Changes to a minibinder against a DUF6876 domain-containing protein

The target is the DUF6876 domain-containing protein from Arsenicibacter rosenii.

Target sequence: MTPAEKADHLTKELRRFTGTVTWFRHILFPKYLYTEGVRFLAEEAEAYWLIEMIFAFQTKPVIRNAGYFQAWDLIVHDNKTATLTCENGNCDLVFTHHLTFTDFPLPKVKMFFIHDTLLLTSEY

Starting binder sequence: QRKVERDGLSLEEKAERVAKKYPGFEDVDGILAAAESMDPDDEESVDRYLALLDEALKRARRR

Predicted structure:
């Protein structure tokens, strides 16, 4: 499967997650949960590091002050660098983190972090 | 009725996945030790863990 075919396949599969009946408690950050769709993304994209980074960033004051609703965007650039951003519930950009390398298979992904739970936008 | 399950991966499995994905990163025991000693409410300990993940990502790039 080519990288473009893999990205297209994963994008279509992610849309099937429109809700969750099971939540997973994170082993390193046990006050935080993630959904079936986020787990699927982490397994298929080998991206548990992304979940861990989002949860780890919750210790930063600028993130703690963002409120109960956060929008997290990962943008992967053509040179395999990436930008991970957090917006608050008012669409204010409050945090940017640069990744010097990732092989994440999608050009972009967006997730919500709401009341200590990470979910796909399709699950909202 | 909500169902909450534990993360299905142990700390050892997470450390092994980092080592396998980033084969230039040899310090699996260091990642495990940092994860075991991490206090998720202590920004400094979390930053130390993030630095190890960041180093692993940088080494993967060298392949």
């Amino acid at each position: 499967m080519t990288p473009a075919e893999k990205a297209d396949h994963l994008t279509k599969e992610l849309r099937r997650f429109t809700g969750t009946v099971t939540w997973f408690r994170h082993i390193l950050f046990p006050k935080y949960l993630y959904t079936e769709g986020v787990r699927f993304l982490a397994e298929e994209a080998e991206a548990y590091w992304l979940i861990e980074m989002i949860f780890a960033f919750q210790t930063k004051p600028v993130i703690r002050n963002a409120g109960y609703f956060q929008a997290w965007d990962l943008i992967v650039h053509d040179n395999k660098t990436a930008t991970l951003t957090c917006e608050n519930g008012n669409c204010d950009l409050v945090f940017t983190h640069h990744l010097t390398f990732t092989d994440f298979p999608l050009p972009k992904v967006k997730m919500f972090f709401i009341h200590d739970t990470l979910l796909l936008t399709s699950e909202y | 009725q909500r169902k909450v399950e534990r993360d299905g991966l142990s700390l050892e499995e997470k450390a092994e996945r980092v080592a396998k994905k980033y084969p230039g990163f040899e310090d699996v025991d260091g990642i495990l030790a940092a994860a075991e000693s991490m206090d998720p409410d202590d920004e400094e300990s979390v930053d130390r863990y993030l630095a190890l993940l960041d180093e692993a990502l940088k080494r993967a790039r060298r392949r």

Every structure and every effect on binding described here is a computed prediction, not a measurement.

Once D7E and E43F are in the sequence, predicted affinity is lower. Binder Asp7, in the strand, hydrogen-bonds to target Tyr34 and the Arg25 backbone and lies against His26 and Ile27. Binder Glu43, in the third helix, touches target Thr59 and forms a salt bridge with Lys60. The mutant cannot be placed reliably on the target. Phenylalanine cannot make that bridge, and glutamate may be too long at position 7, but the effects are not separable. The starting sequence remains the working design.

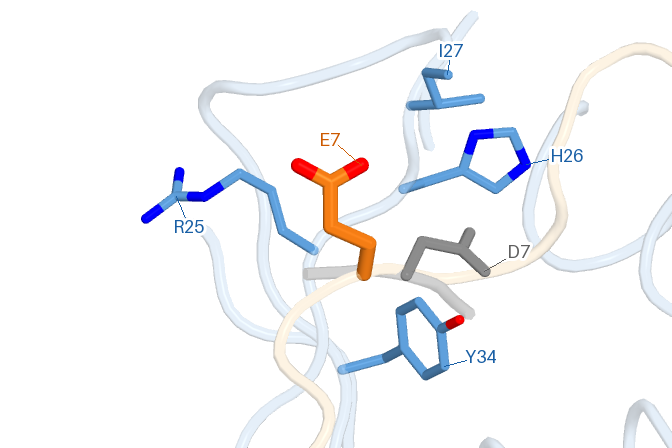
Close-up of D7E, with the old side chain in gray, the new one in orange, and target Arg25, His26, Ile27 and Tyr34 in blue. The close-ups each come from a single predicted structure, whose polar contacts are dashed; the text goes by what most predictions agree on, which may be fewer bonds.

A35D: predicted binding deteriorates versus the working design. Binder Ala35, in the second helix, only grazes target Leu28, and with aspartate there the binding position becomes uncertain. A charge is probably costly so close to a hydrophobic side chain. Alanine stays.

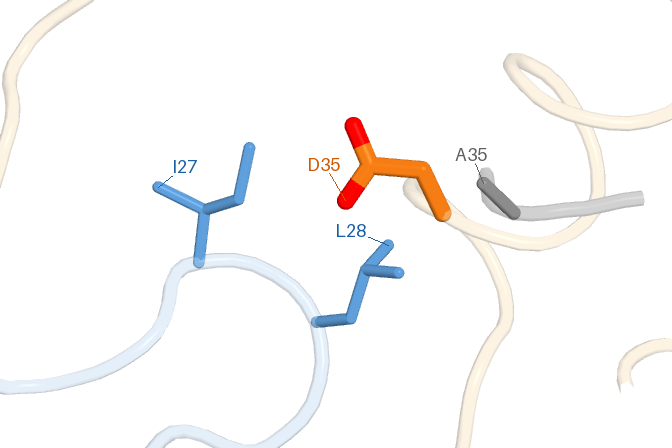
A35D beside target Ile27 and Leu28.

The mutant carrying Y49R is predicted to underperform the working design in binding the target. Binder Tyr49, in the third helix, rests against target Leu28 and hydrogen-bonds to Glu52. Arginine could in principle pair with that glutamate, yet no dependable complex emerges. Tyrosine may fit because it offers both a ring for the leucine and a hydroxyl for the acid. The change is dropped.

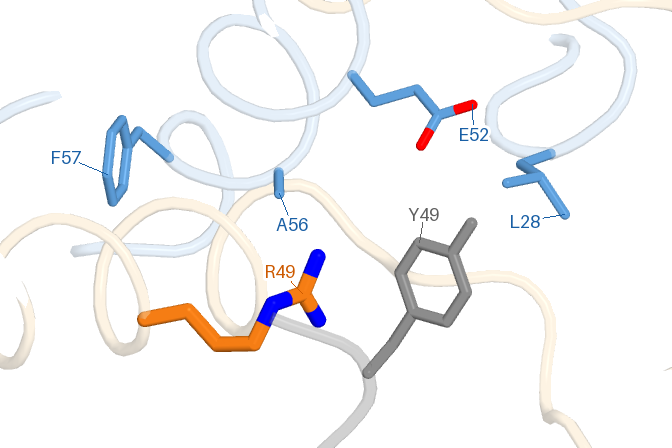
Y49R laid onto the earlier design's pose, with target Leu28, Glu52, Ala56 and Phe57.

With K14F and L57F in the sequence, predicted affinity is much higher. In the first helix, binder Lys14 touches target Ile27 and forms a salt bridge with Glu52; Phe14 gives up the bridge and lies against Ile27, Leu28 and Glu52. In the third helix, binder Leu57 only skims target Met53, Leu99 and Phe101, whereas the new phenylalanine settles against Phe101. The binder strand also shifts its pairing: Val4 now makes backbone hydrogen bonds with target Val21 and Trp23 and leaves Arg25, while binder Lys3 loses its backbone bond to Trp23 and replaces Arg2 against that residue. Fuller burial of hydrophobic surface plausibly explains the gain, though neither change can be credited alone. This mutant becomes the working design.

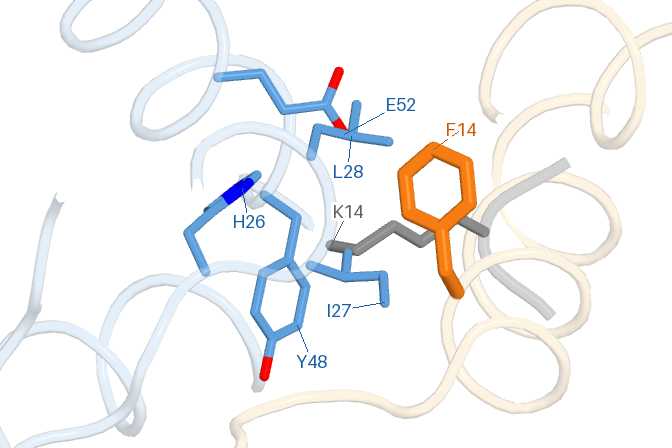
K14F among target His26, Ile27, Leu28, Tyr48 and Glu52.

K21R: modelled binding improves over the working design. Binder Lys21, in the first helix, touches target Glu46, hydrogen-bonds to its backbone and forms a salt bridge with Asp103. Arginine keeps the bridge and lies against target Trp49, while binder Lys20 takes up contact with Glu46. The flat guanidinium group probably suits a site with an aromatic ring beside an acid. The change is carried forward.

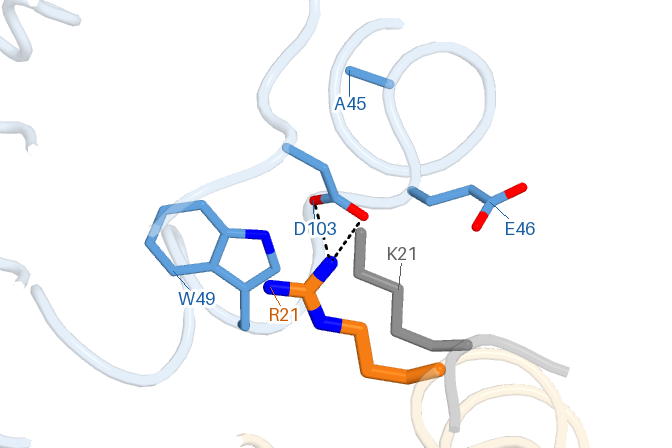
K21R with target Ala45, Glu46, Trp49 and Asp103.

The mutant carrying E43R and V46I falls far short of the working design in predicted binding. In the third helix, binder Glu43 pairs with target Lys60, and binder Val46 nestles among target Phe29, Ala56 and Thr59. The mutant has no trustworthy placement. Arginine may repel the lysine, and isoleucine may crowd the valine's site. Neither is kept.

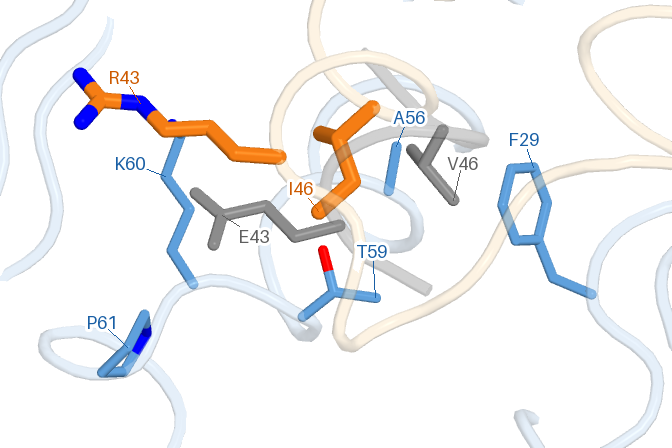
V46I and E43R near target Phe29, Ala56, Thr59, Lys60 and Pro61.

Once L9P and L50I are in place, expected affinity is much lower. Proline at binder loop position 9 retains leucine's contact with target Tyr48. In the third helix, binder Leu50 meets target Ala56 and Phe57, whereas isoleucine meets Met53 and Ala56. That helix gains contacts further along, but binder Phe14 loses target Ile27 and binder Lys20 loses its salt bridge with target Glu46. A stiffer loop or a β-branched helix residue may tilt the binder. Both changes are discarded.

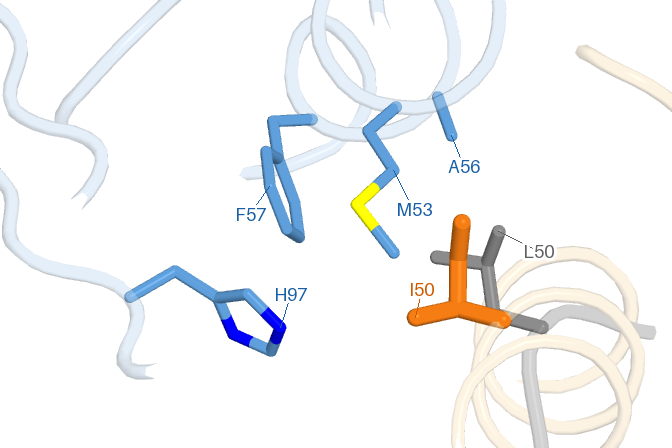
L50I with target Met53, Ala56, Phe57 and His97.

L11N: computed binding deteriorates sharply versus the working design. Binder Leu11, in the first helix, sits against target Ile27, which asparagine hardly reaches. Binder Phe14 also loses Ile27, and binder Lys20 parts from target Glu46. The leucine appears to support a hydrophobic cluster that a small polar side chain cannot maintain, and it stays.

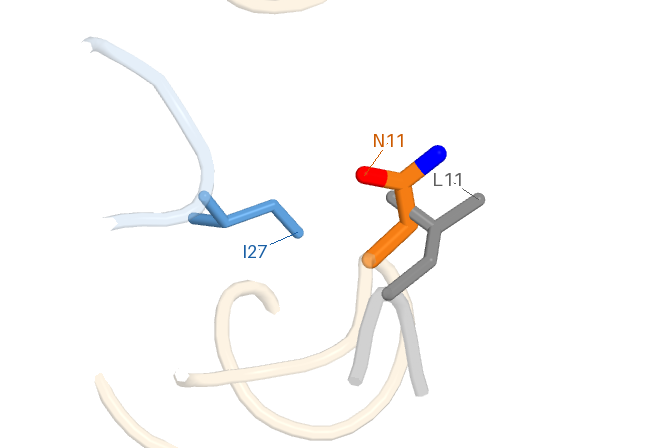
L11N next to target Ile27.

The mutant carrying R21K and D41E is predicted to bind less well than the working design. Back as lysine, binder position 21 keeps its bridge to target Asp103 but trades Trp49 for Glu46. At binder loop position 41, either acid pairs with target Lys31. Binder Lys20 also fits less closely against target Glu46, and binder Phe57 leaves target Phe101. Given the earlier K21R result, the reversal probably contributes, while the effect of D41E is unresolved. Neither change is adopted.

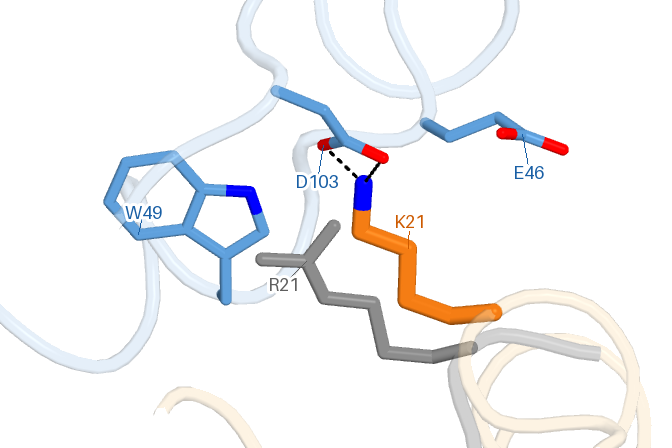
R21K with target Glu46, Trp49 and Asp103.

With E5K and S37E in the sequence, predicted affinity is lower. Binder Glu5, in the strand, forms a salt bridge with target Arg25 and touches Leu33; lysine keeps only Leu33. Binder position 37, in the second helix, makes no lasting target contact before or after. Binder Leu50 also loses target Phe57. Reversing the charge beside Arg25 is the likelier cause, although S37E cannot be excluded. The working design is unchanged.

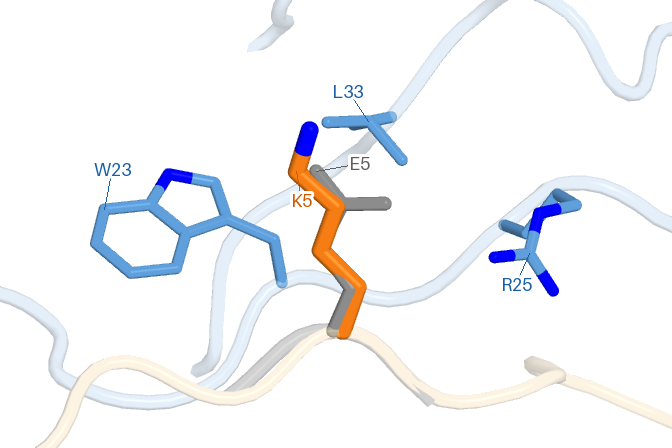
E5K with target Trp23, Arg25 and Leu33.

A35G with V46A: predicted binding deteriorates greatly versus the working design. Binder Ala35 now rests on target Leu28, a contact that glycine nearly abolishes. Alanine at binder position 46 keeps target Ala56 and Thr59 but no longer reaches Phe29. The third helix gains contacts with target Trp49 and Met53, while binder Leu11 and Lys20 lose target Ile27 and Glu46, respectively. Thinner cover over the target's hydrophobic loop may be responsible, and glycine may also loosen the second helix. The mutant is set aside.

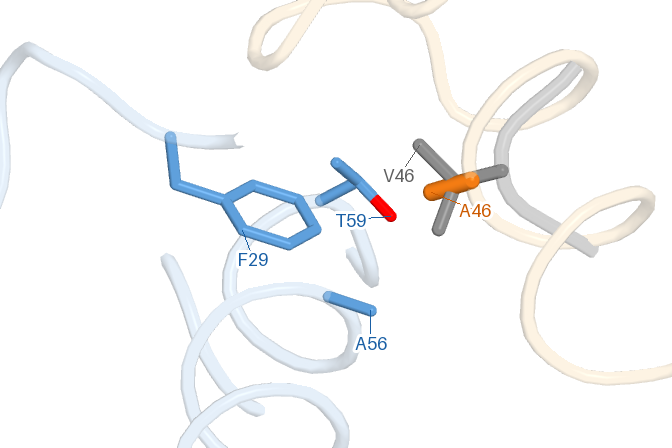
V46A among target Phe29, Ala56 and Thr59.

The mutant carrying E5D underperforms the working design in modelled binding. Aspartate preserves the strand's salt bridge to target Arg25 but falls short of Leu33. Binder Phe14 gains target Glu52, while salt bridges disappear between binder Asp7 and target Arg25 and between binder Lys20 and target Glu46. Charge alone seems insufficient here, and the longer glutamate stays.

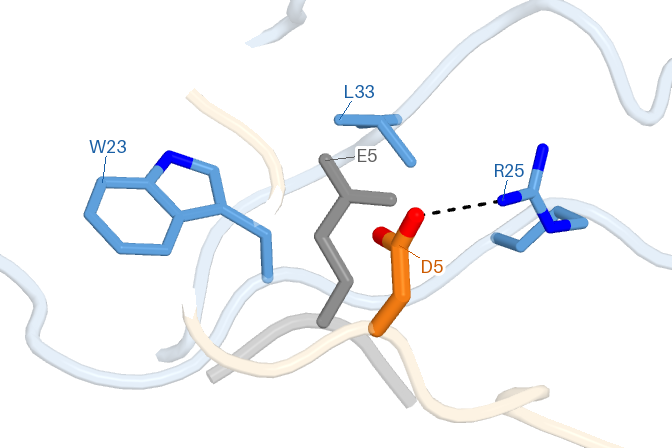
E5D with target Trp23, Arg25 and Leu33.

Once E5W is in the sequence, computed affinity is lower. Tryptophan lies against target Trp23 and Leu33 but cannot form the salt bridge to Arg25. Taken together, the variants at binder position 5 suggest that it needs both negative charge and enough reach to touch Leu33. Glutamate is retained.

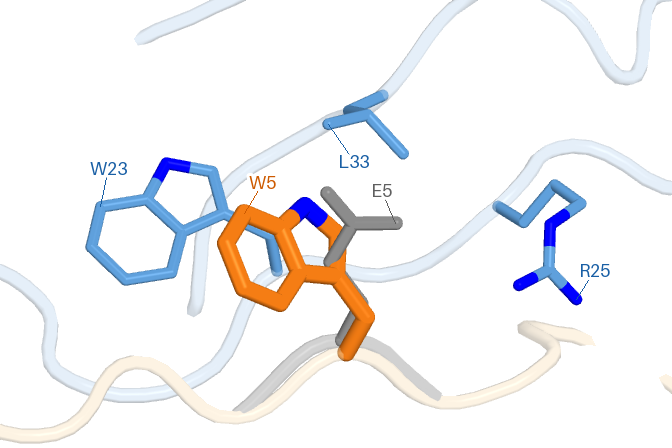
E5W with target Trp23, Arg25 and Leu33.

K58D: predicted binding deteriorates steeply versus the working design. Both side chains at this third-helix position only brush target Thr100, so the local contacts do not explain the loss. Elsewhere, binder Glu43 loses target Lys60, binder Phe57 moves from target Phe101 to Trp49, and binder Leu53 and Asp54 pick up target Glu52 and His97, respectively. The charge reversal may act indirectly by repositioning the helix. Lysine stays.

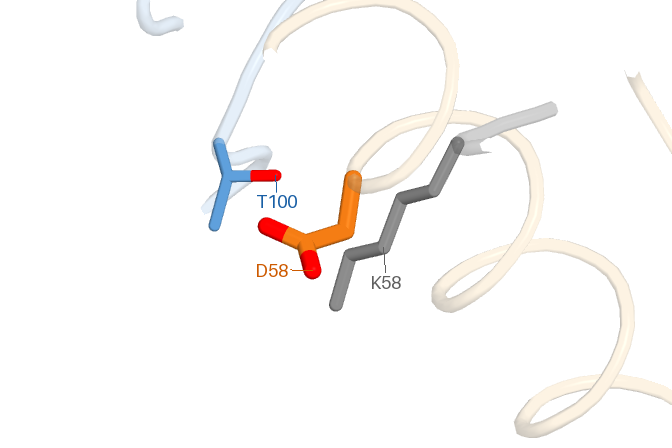
K58D beside target Thr100.

The mutant carrying F14I and R61F is expected to bind far less well than the working design. Binder Phe14 spans target Ile27 and Leu28, whereas isoleucine reaches only Leu28. Further along the first helix, Lys20 loses target Glu46 and Arg21 loses target Trp49. Binder position 61, in the third helix, touches target Phe101 with either side chain. The contacts point toward F14I, though it is not tested alone. Both changes are dropped.

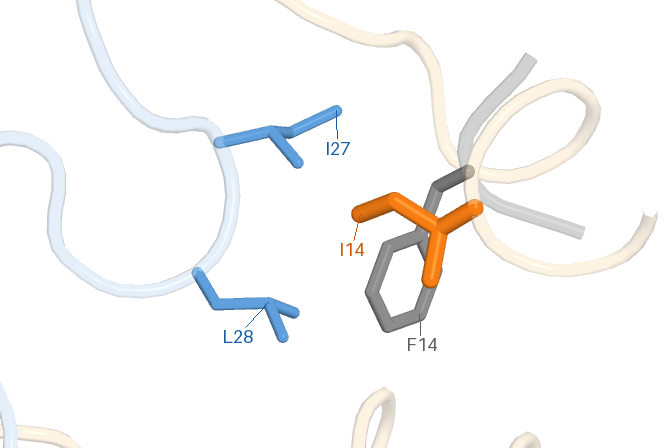
F14I with target Ile27 and Leu28.

With R6Y in the sequence, predicted affinity is much lower. Binder Arg6, in the strand, touches target Thr22 and makes backbone hydrogen bonds with Trp23 and Arg25. Tyrosine lacks those bonds and instead lies against target Arg25, Ile27 and Pro30. Binder Val4 loses its backbone pairing too, and binder Arg2 and Lys3 resume their starting contacts with target Trp23. The ring seems to draw the strand out of register, so arginine stays.

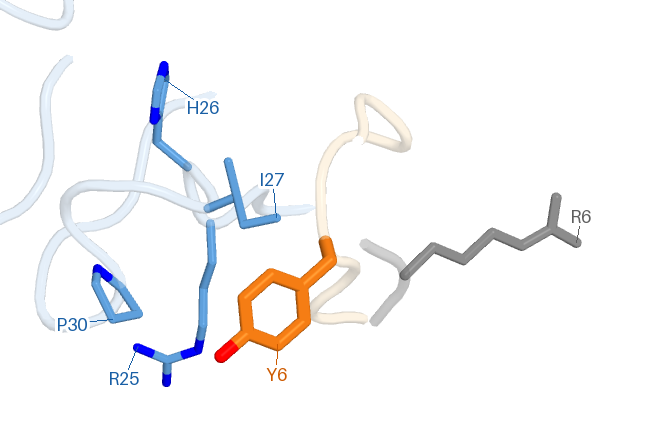
R6Y, with the old binder laid onto the new pose, near target Arg25, His26, Ile27 and Pro30.

M38E: modelled binding deteriorates severely versus the working design. Binder Met38, in the loop after the second helix, covers target Leu28 and Phe29. With glutamate there, no convincing bound arrangement is found, probably because a carboxylate is costly to bury against these nonpolar residues. Methionine is kept.

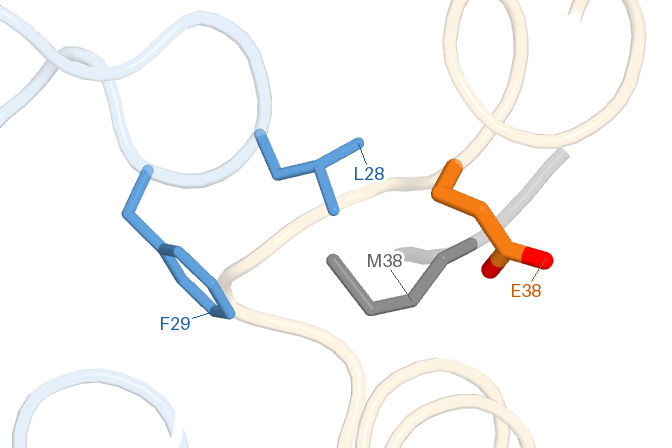
M38E beside target Leu28 and Phe29.

The best design overall carries K14F, K21R and L57F. Its interface is modelled with confidence, and its predicted binding is far better than that of the starting design.

Final binder sequence: QRKVERDGLSLEEFAERVAKRYPGFEDVDGILAAAESMDPDDEESVDRYLALLDEAFKRARRR

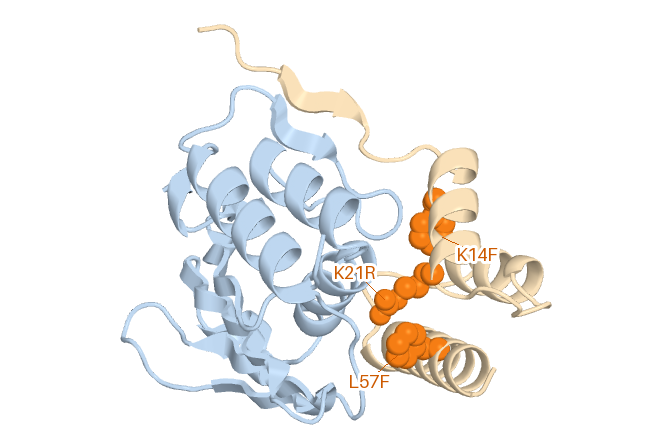
The whole final complex, with the target in pale blue, the binder in pale orange and the side chains that differ from the start as orange spheres.

The predictions favor a binder that covers the target's Ile27, Leu28 and Phe29 loop with nonpolar surface, supplied here by binder Leu11, Phe14, Ala35, Met38, Val46 and Tyr49, whose hydroxyl also reaches target Glu52. They favor phenylalanines at binder positions 14 and 57, introduced as a pair, with the latter against target Phe101. At binder position 21 they prefer arginine, which engages both target Trp49 and Asp103.

Around this core, the favored design pairs the backbone of binder Val4 and Arg6 with target Val21, Trp23 and Arg25, and keeps glutamate at position 5 for target Arg25 and Leu33. Binder Leu50 meets target Ala56 and Phe57, while acids at binder positions 41, 43 and 47 face target Lys31 and Lys60. The predictions argue against charged or small polar residues over the hydrophobic loop, tyrosine at binder position 6 and aspartate at 58. With less certainty, because the changes come in pairs, they also disfavor smaller side chains at binder positions 14 and 35, resizing Val46 and removing the acid at 43.